The binder covered a surface of the target, a PTS EIIA type-1 domain-containing protein from Peptostreptococcaceae, where nonpolar side chains lay beside a pair of histidines, ringed by polar and charged residues. The 77-residue minibinder met this surface mainly with its second helix, supported by its third.

Target sequence: MFPIFKKKKKQEVITSCISGKIVPIEKVNDGVFSAKILGEGVGIYPHEEIVLSPCDGEIVSVMQETKHAIGIKTSNNMEILIHVGINTVSMKGLGFDIFVKEGDKVSKGDKLISFSRTLIKDNNLDDVVIMVVTNSDQFENIDFKTDIDEVSNDTIILSLDNK

Starting binder: MKKKKKKKIKKLYSFLEKLDKIQEKFKDSNPKAAEIVDILKVLIKTVESSDSSDEELDKFMEKIKEILKPLAEFEKE

Modelled complex:
């Protein structure tokens, strides 16, 4: 006798998009990301200047002119915003490069953004890299792992249950 | 479905043009207002590029309203 199975959602595994020091989004202290208005997330104070894809997915948004932010959608419909720095839109793309375009399929570890930490700091801006699940209310038990002090691109920072 | 989404996106971009002018005015004196406009641009780009359902689009519009609350407080000053 074959039981009737409900197809289970694939487990989402999200790694850090950059090597650095991870903090809960509340500790980014910007007043907008930190208030979780956009959803659950983390800040990563980077040790590197290259953002890699934290997951398999599709690029759904690219800031073409300012090159500081990318949106990724996973197969389970999770939308992840990656935003380099605070107020870095004001740099108008200086010191940033984008390596993908909207509609691109990406795998974990694919290169997305490069940025100059020196230029961000020279502009008196914070270079924290923000990762936010912008549709957090569609998922249960989003619990980013921020009790680890240091992360790399291989560090799993979110695993969602199959519930 | 696509027509309803296009209408809402058009309204958002029209609103963003107003916000861009406000943001340039307050760029040095109100960095938080500039950050809010930054975030709104990214969110609208994401919705424009995705195949969102009507329910997802409605939730997005509510999120926009929440993001705009702090900006309205800056205008009171």
């Amino acid at each position: 006798m074959f039981p009737i199975f409900k197809k289970k959602k694939k487990q989402e595994v999200i790694t850090s998009c950059i090597s650095g020091k991870i903090v809960p989004i509340e500790k980014v202290n910007d007043g907008v990301f930190s208030a979780k208005i956009l959803g659950e997330g983390v800040g990563i104070y980077p040790h590197e200047e290259i953002v890699l894809s934290p997951c398999d997915g599709e690029i759904v948004s690219v800031m073409q002119e300012t090159k500081h932010a990318i949106g990724i959608k996973t197969s389970n419909n999770m939308e992840i915003l990656i935003h380099v720095g605070i107020n870095t839109v004001s740099m108008k793309g200086l010191g940033f490069d984008i390596f993908v375009k909207e509609g691109d399929k990406v795998s974990k570890g694919d290169k997305l953004i490069s940025f100059s930490r020196t230029l961000i700091k020279d502009n008196n801006l914070d270079d924290v890299v923000i990762m936010v699940v912008t549709n957090s209310d569609q998922f249960e038990n989003i619990d980013f792992k921020t009790d680890i002090d240091e992360v790399s691109n291989d560090t799993i920072i979110l695993s969602l249950d199959n519930k | 479905m696509k027509k309803k989404k296009k209408k809402k996106i058009k309204k958002l971009y029209s609103f963003l043009e107003k916000l861009d002018k406000i943001q340039e005015k307050f760029k040095d004196s109100n960095p938080k207002a500039a950050e809010i406009v930054d975030i709104l641009k990214v969110l609208i780009k994401t919705v424009e590029s995705s195949d969102s359902s009507d329910e997802e689009l409605d939730k997005f519009m509510e999120k926009i309203k929440e993001i705009l609350k702090p900006l309205a407080e800056f205008e009171k000053e």

All structures and binding outcomes here came from computed models of the complex, not from measurements. Each design was made from the best one so far, the baseline, and compared with it.

## Design 1: P31A and T46A

In binder helix 2, the backbone of P31 hydrogen-bonded to target N87, and T46 bonded to target S61. Changing both to alanine was predicted to be harmless, and the baseline stayed. A31 only grazed target N87, while A46 rested against target V60, suggesting that neither original hydrogen bond was essential.

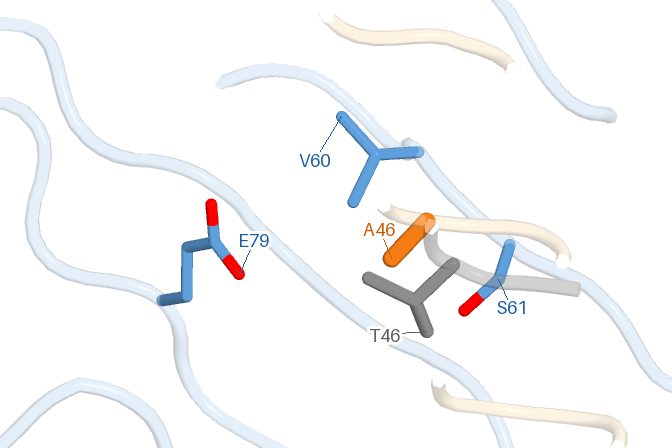
T46A near target V60, S61 and E79, with the old side chain gray, the new one orange and target residues blue. In every panel, a dashed line is a polar contact in that particular model; the discussion ignores those that don't recur across predictions.

## Design 2: I39V and E66V

Binder I39 in helix 2 sat against target V32, F33 and L38, while E66 in helix 3 just reached target I37. Predicted binding was about the same, so neither mutation was kept. V39 still met target F33 and L38, and V66 made no lasting contact. A smaller nonpolar residue apparently sufficed at 39.

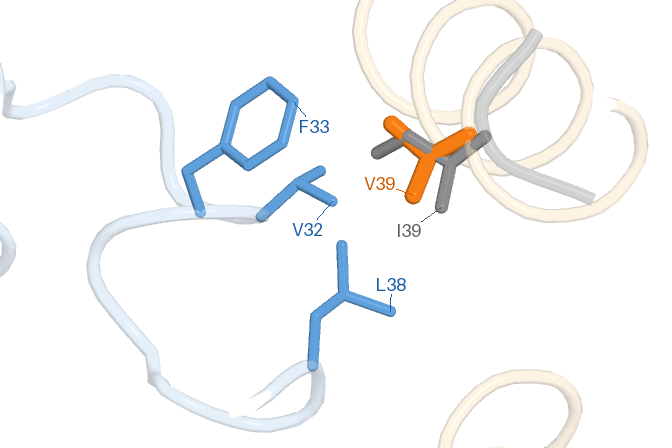
I39V beside target V32, F33 and L38.

## Design 3: V42A and K59E

Binder V42 in helix 2 nestled among target M63, A69 and L81, and K59 in helix 3 brushed target D137 and Q138. The pair was predicted to be harmful and was dropped. The binder could not be placed reliably. Lost nonpolar packing or a new acid near target D137 could have been responsible.

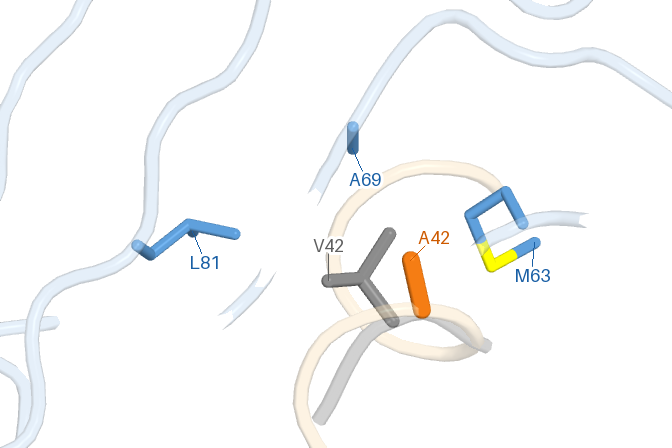
V42A, laid onto the earlier design's pose, with target M63, A69 and L81.

## Design 4: E35Y

Binder E35 in helix 2 touched target V32 and the similarly charged D30, and its backbone bonded to target N87. With tyrosine, predicted binding was stronger, and this became the baseline. Y35 hydrogen-bonded to target D30 and also lay against V32, F33, I86 and N87. It probably relieved repulsion while covering more nonpolar surface.

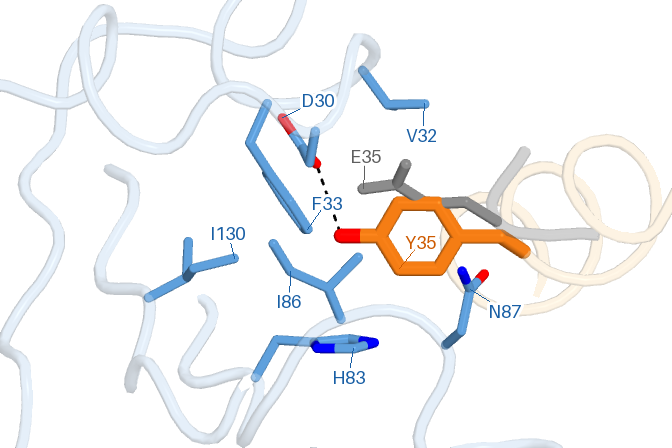
E35Y among target D30, V32, F33, I86 and N87.

## Design 5: S49D

Binder S49, late in helix 2, touched target V60 and hydrogen-bonded to its backbone. Aspartate was predicted to destabilize the complex and was discarded. D49 lost those contacts and sat close to target E102, making repulsion between the acids a likely cause.

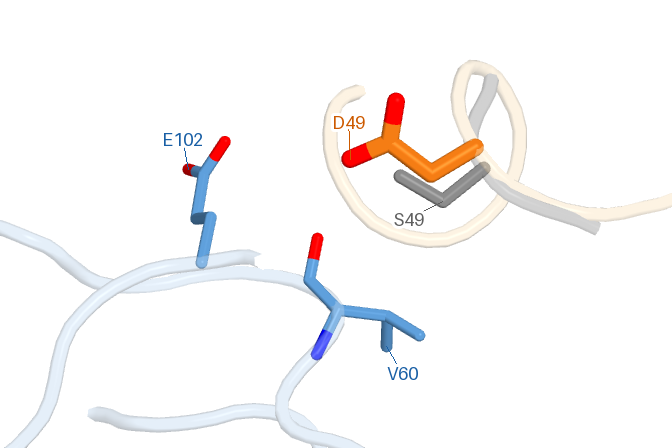
S49D with target V60 and E102.

## Design 6: L43R

Binder L43 in helix 2 leaned on target L38 and T134. Predicted binding was weaker with arginine, so leucine stayed. R43 reached the same residues, but binder I67 lost contact with target L38. The likely cost was putting a charge, which prefers water, against a largely nonpolar spot.

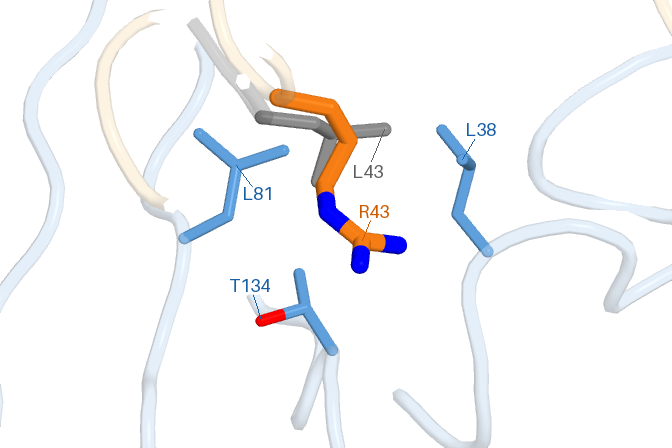
L43R next to target L38, L81 and T134.

## Design 7: V42E

This mutation changed only binder V42, which contacted target M63, A69 and L81. It was predicted to be harmful and was not kept. No dependable binding arrangement emerged, so the new contacts were unknown, but a carboxylate would be poorly suited to that hydrophobic patch.

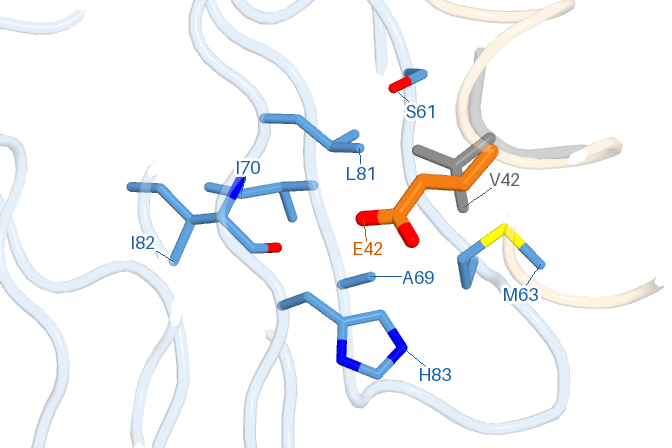
V42E with nearby target residues, including M63, A69, L81 and H83.

## Design 8: I39V

In the current baseline, binder I39 touched target V32 and F33. Valine on its own was predicted to be harmless, with no gain to carry forward. V39 retained both partners, so isoleucine's extra carbon seemed to add little.

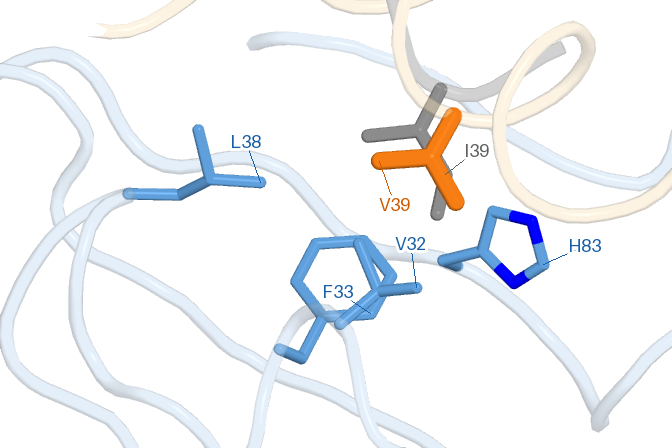
I39V with target V32, F33, L38 and H83.

## Design 9: I39T and E56Y

Binder I39 lay against target V32 and F33, and E56 in helix 3 hydrogen-bonded to target Q138. Together the mutations weakened predicted binding, and the baseline stood.

T39 kept the same neighbors, and Y56 bonded to the backbone of target T134. However, the binder shifted, and its D38 lost hydrogen bonds to target H68 and H83. Either a polar group at 39 or a bulky ring at 56 might have driven the shift.

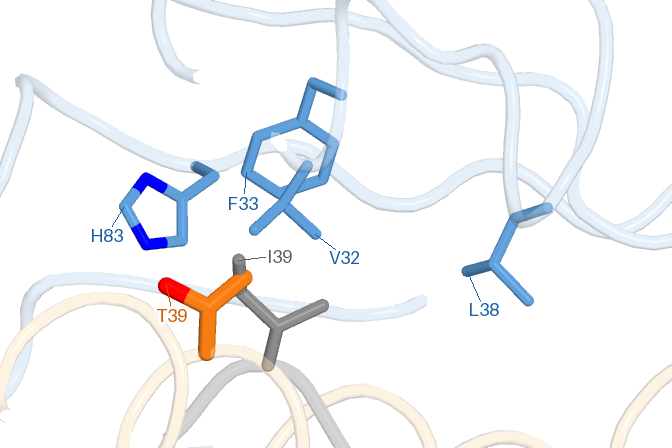
I39T beside target V32, F33, L38 and H83.

## Design 10: S50E and K63L

Binder S50 in helix 2 lightly touched target K73 and E79, while K63 in helix 3 formed a salt bridge with target D137. The combination was predicted to destabilize the complex and was set aside. The binder's placement became uncertain. Removing the salt bridge and adding an acid near target E79 were both plausible causes.

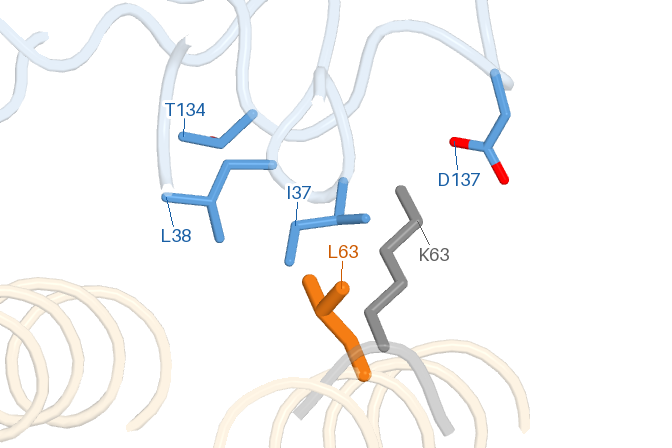
K63L with target I37, L38, T134 and D137.

## Design 11: D38E and F60H

Binder D38 in helix 2 hydrogen-bonded to target H68 and H83 and touched V89. Binder F60 in helix 3 had no consistent partner. This pair was predicted to be helpful, and both joined the baseline.

H60 hydrogen-bonded to target E79 and met T134 and N135, while binder K59 gained a salt bridge with target D137. E38 kept only target V89 in this model. Better engagement of helix 3 may have explained the gain, though neither mutation was tested alone.

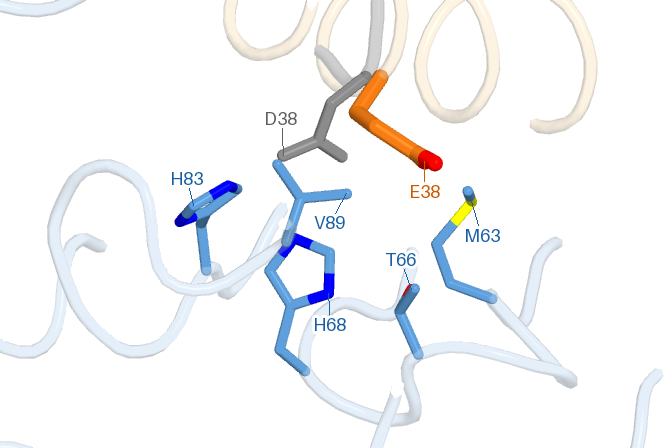
D38E among target M63, T66, H68, H83 and V89.

## Design 12: M1D and L43F

Binder M1, at the chain's start, had no stable target contact, and L43 rested on target L38 and T134. The mutations were predicted to stabilize the complex, and both were carried forward.

D1 also found no steady partner. F43 kept leucine's neighbors, and binder V42 regained contact with target A69. The larger ring may have filled the space better, but the contacts did not clearly explain the gain or rule out a role for M1D.

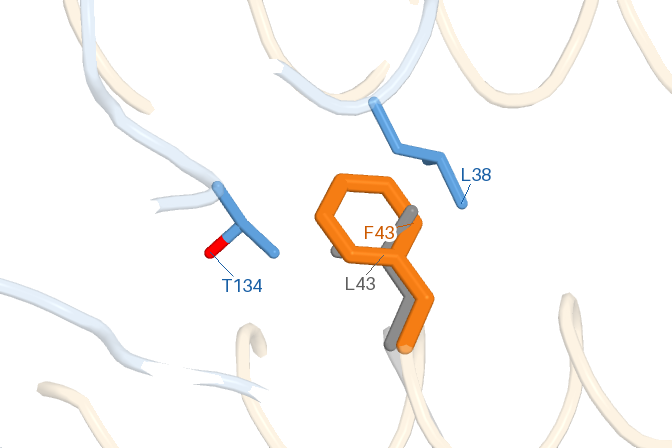
L43F against target L38 and T134.

## Design 13: E66A

Binder E66 now rested against target I37. Alanine left predicted binding essentially unchanged and was not adopted. A66 no longer held that contact, which suggested it had contributed little.

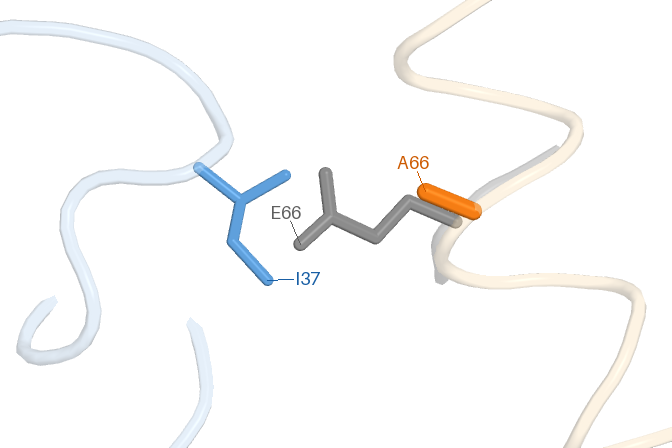
E66A near target I37.

## Design 14: S49K

Binder S49 still touched target V60 and bonded to its backbone. Lysine was predicted to be harmless, and the baseline remained. K49 stayed against target V60 without the hydrogen bond. That bond therefore looked dispensable, supporting charge as the problem with S49D.

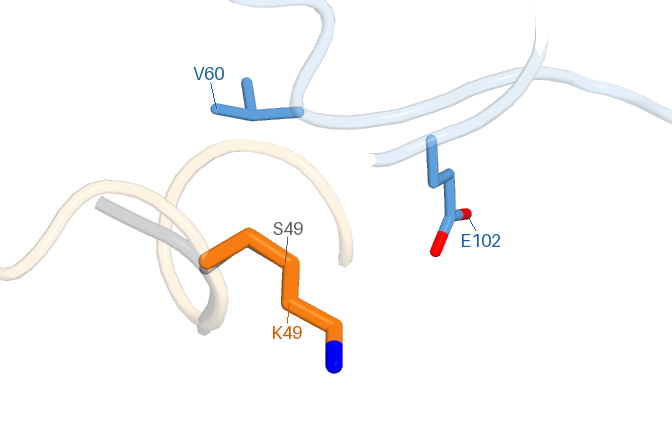
S49K with target V60 and E102.

## Design 15: E38Q and I67E

In this baseline, binder E38 hydrogen-bonded to target H68 and H83 and touched V89, while I67 in helix 3 covered target I37 and L38. Predicted binding was far weaker, and the pair was rejected. The model gave no trustworthy placement. Neutralizing the histidines' partner, putting a charge against nonpolar residues, or both could have explained the loss.

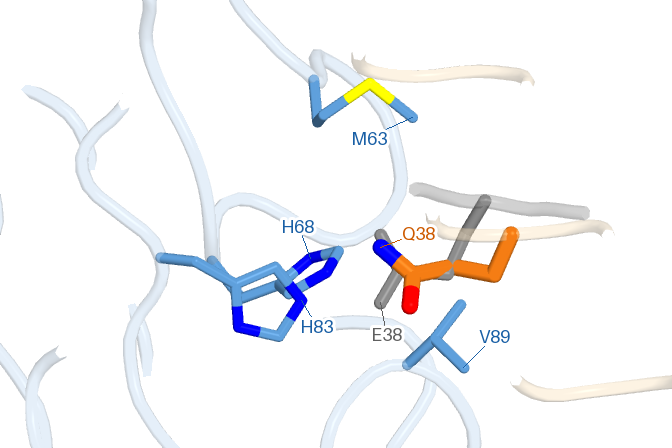
E38Q among target M63, H68, H83 and V89.

## Design 16: T46F and I67L

Binder T46 touched target V60 and hydrogen-bonded to S61, and binder I67 contacted target I37 and L38. The predicted effect was neutral, so neither mutation was retained. F46 spread across target V60, S61, G71, E79, I80 and T134, and L67 added target V32. Losses elsewhere, including the salt bridge from binder D28 to target K92, may have offset the broader contact.

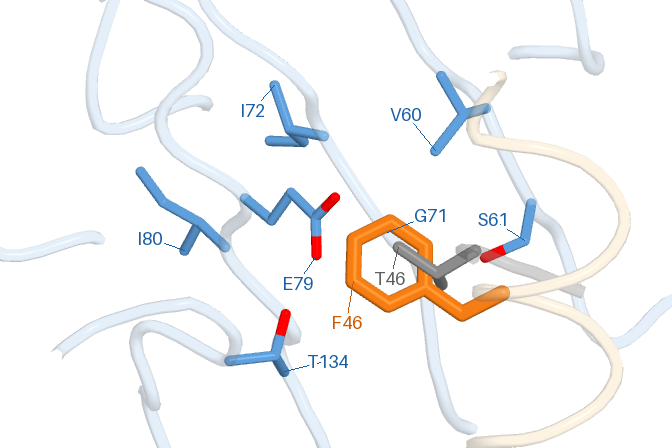
T46F with target V60, S61, G71, E79, I80 and T134.

## The final design and what the predictions favored

Design 12 was the best overall, carrying M1D, E35Y, D38E, L43F and F60H. Its complex was modelled with confidence, and its predicted binding was far stronger than the starting binder's.

Final binder: DKKKKKKKIKKLYSFLEKLDKIQEKFKDSNPKAAYIVEILKVFIKTVESSDSSDEELDKHMEKIKEILKPLAEFEKE

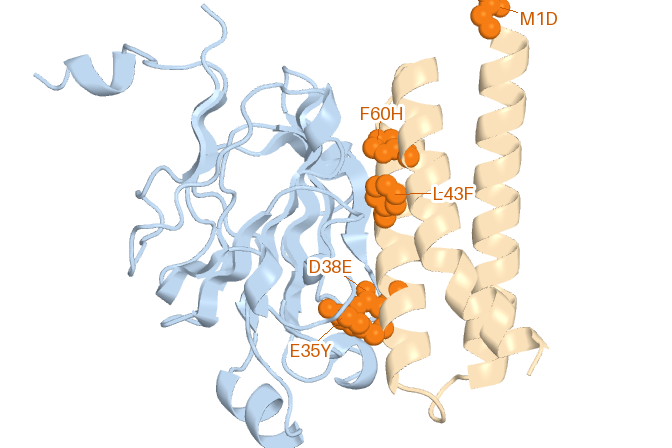
The whole final complex, with the target pale blue, the binder pale orange and side chains that differ from the start as orange spheres.

The predictions favored a nonpolar face on binder helix 2: V42 against target M63, A69 and L81, isoleucine or valine at 39 against target V32 and F33, and a large hydrophobic residue at 43 against target L38 and T134. Tyrosine at 35, the only gain traced to a single mutation, combined packing with a hydrogen bond to target D30. An acid at 38 paired with target H68 and H83, although its contribution was never isolated.

On helix 3, the favored arrangement had H60 bonded to target E79, lysines at 59 and 63 near target D137 and T134, and isoleucine or leucine at 67 over target I37 and L38. Binder positions 31, 46 and 66 tolerated the replacements tried, and 49 accepted lysine.

The predictions argued most directly against glutamate at binder position 42 and arginine at 43, both on the nonpolar face, and against aspartate at 49 beside target E102. The pairs V42A/K59E, I39T/E56Y, S50E/K63L and especially E38Q/I67E were also disfavored, without showing which member was responsible.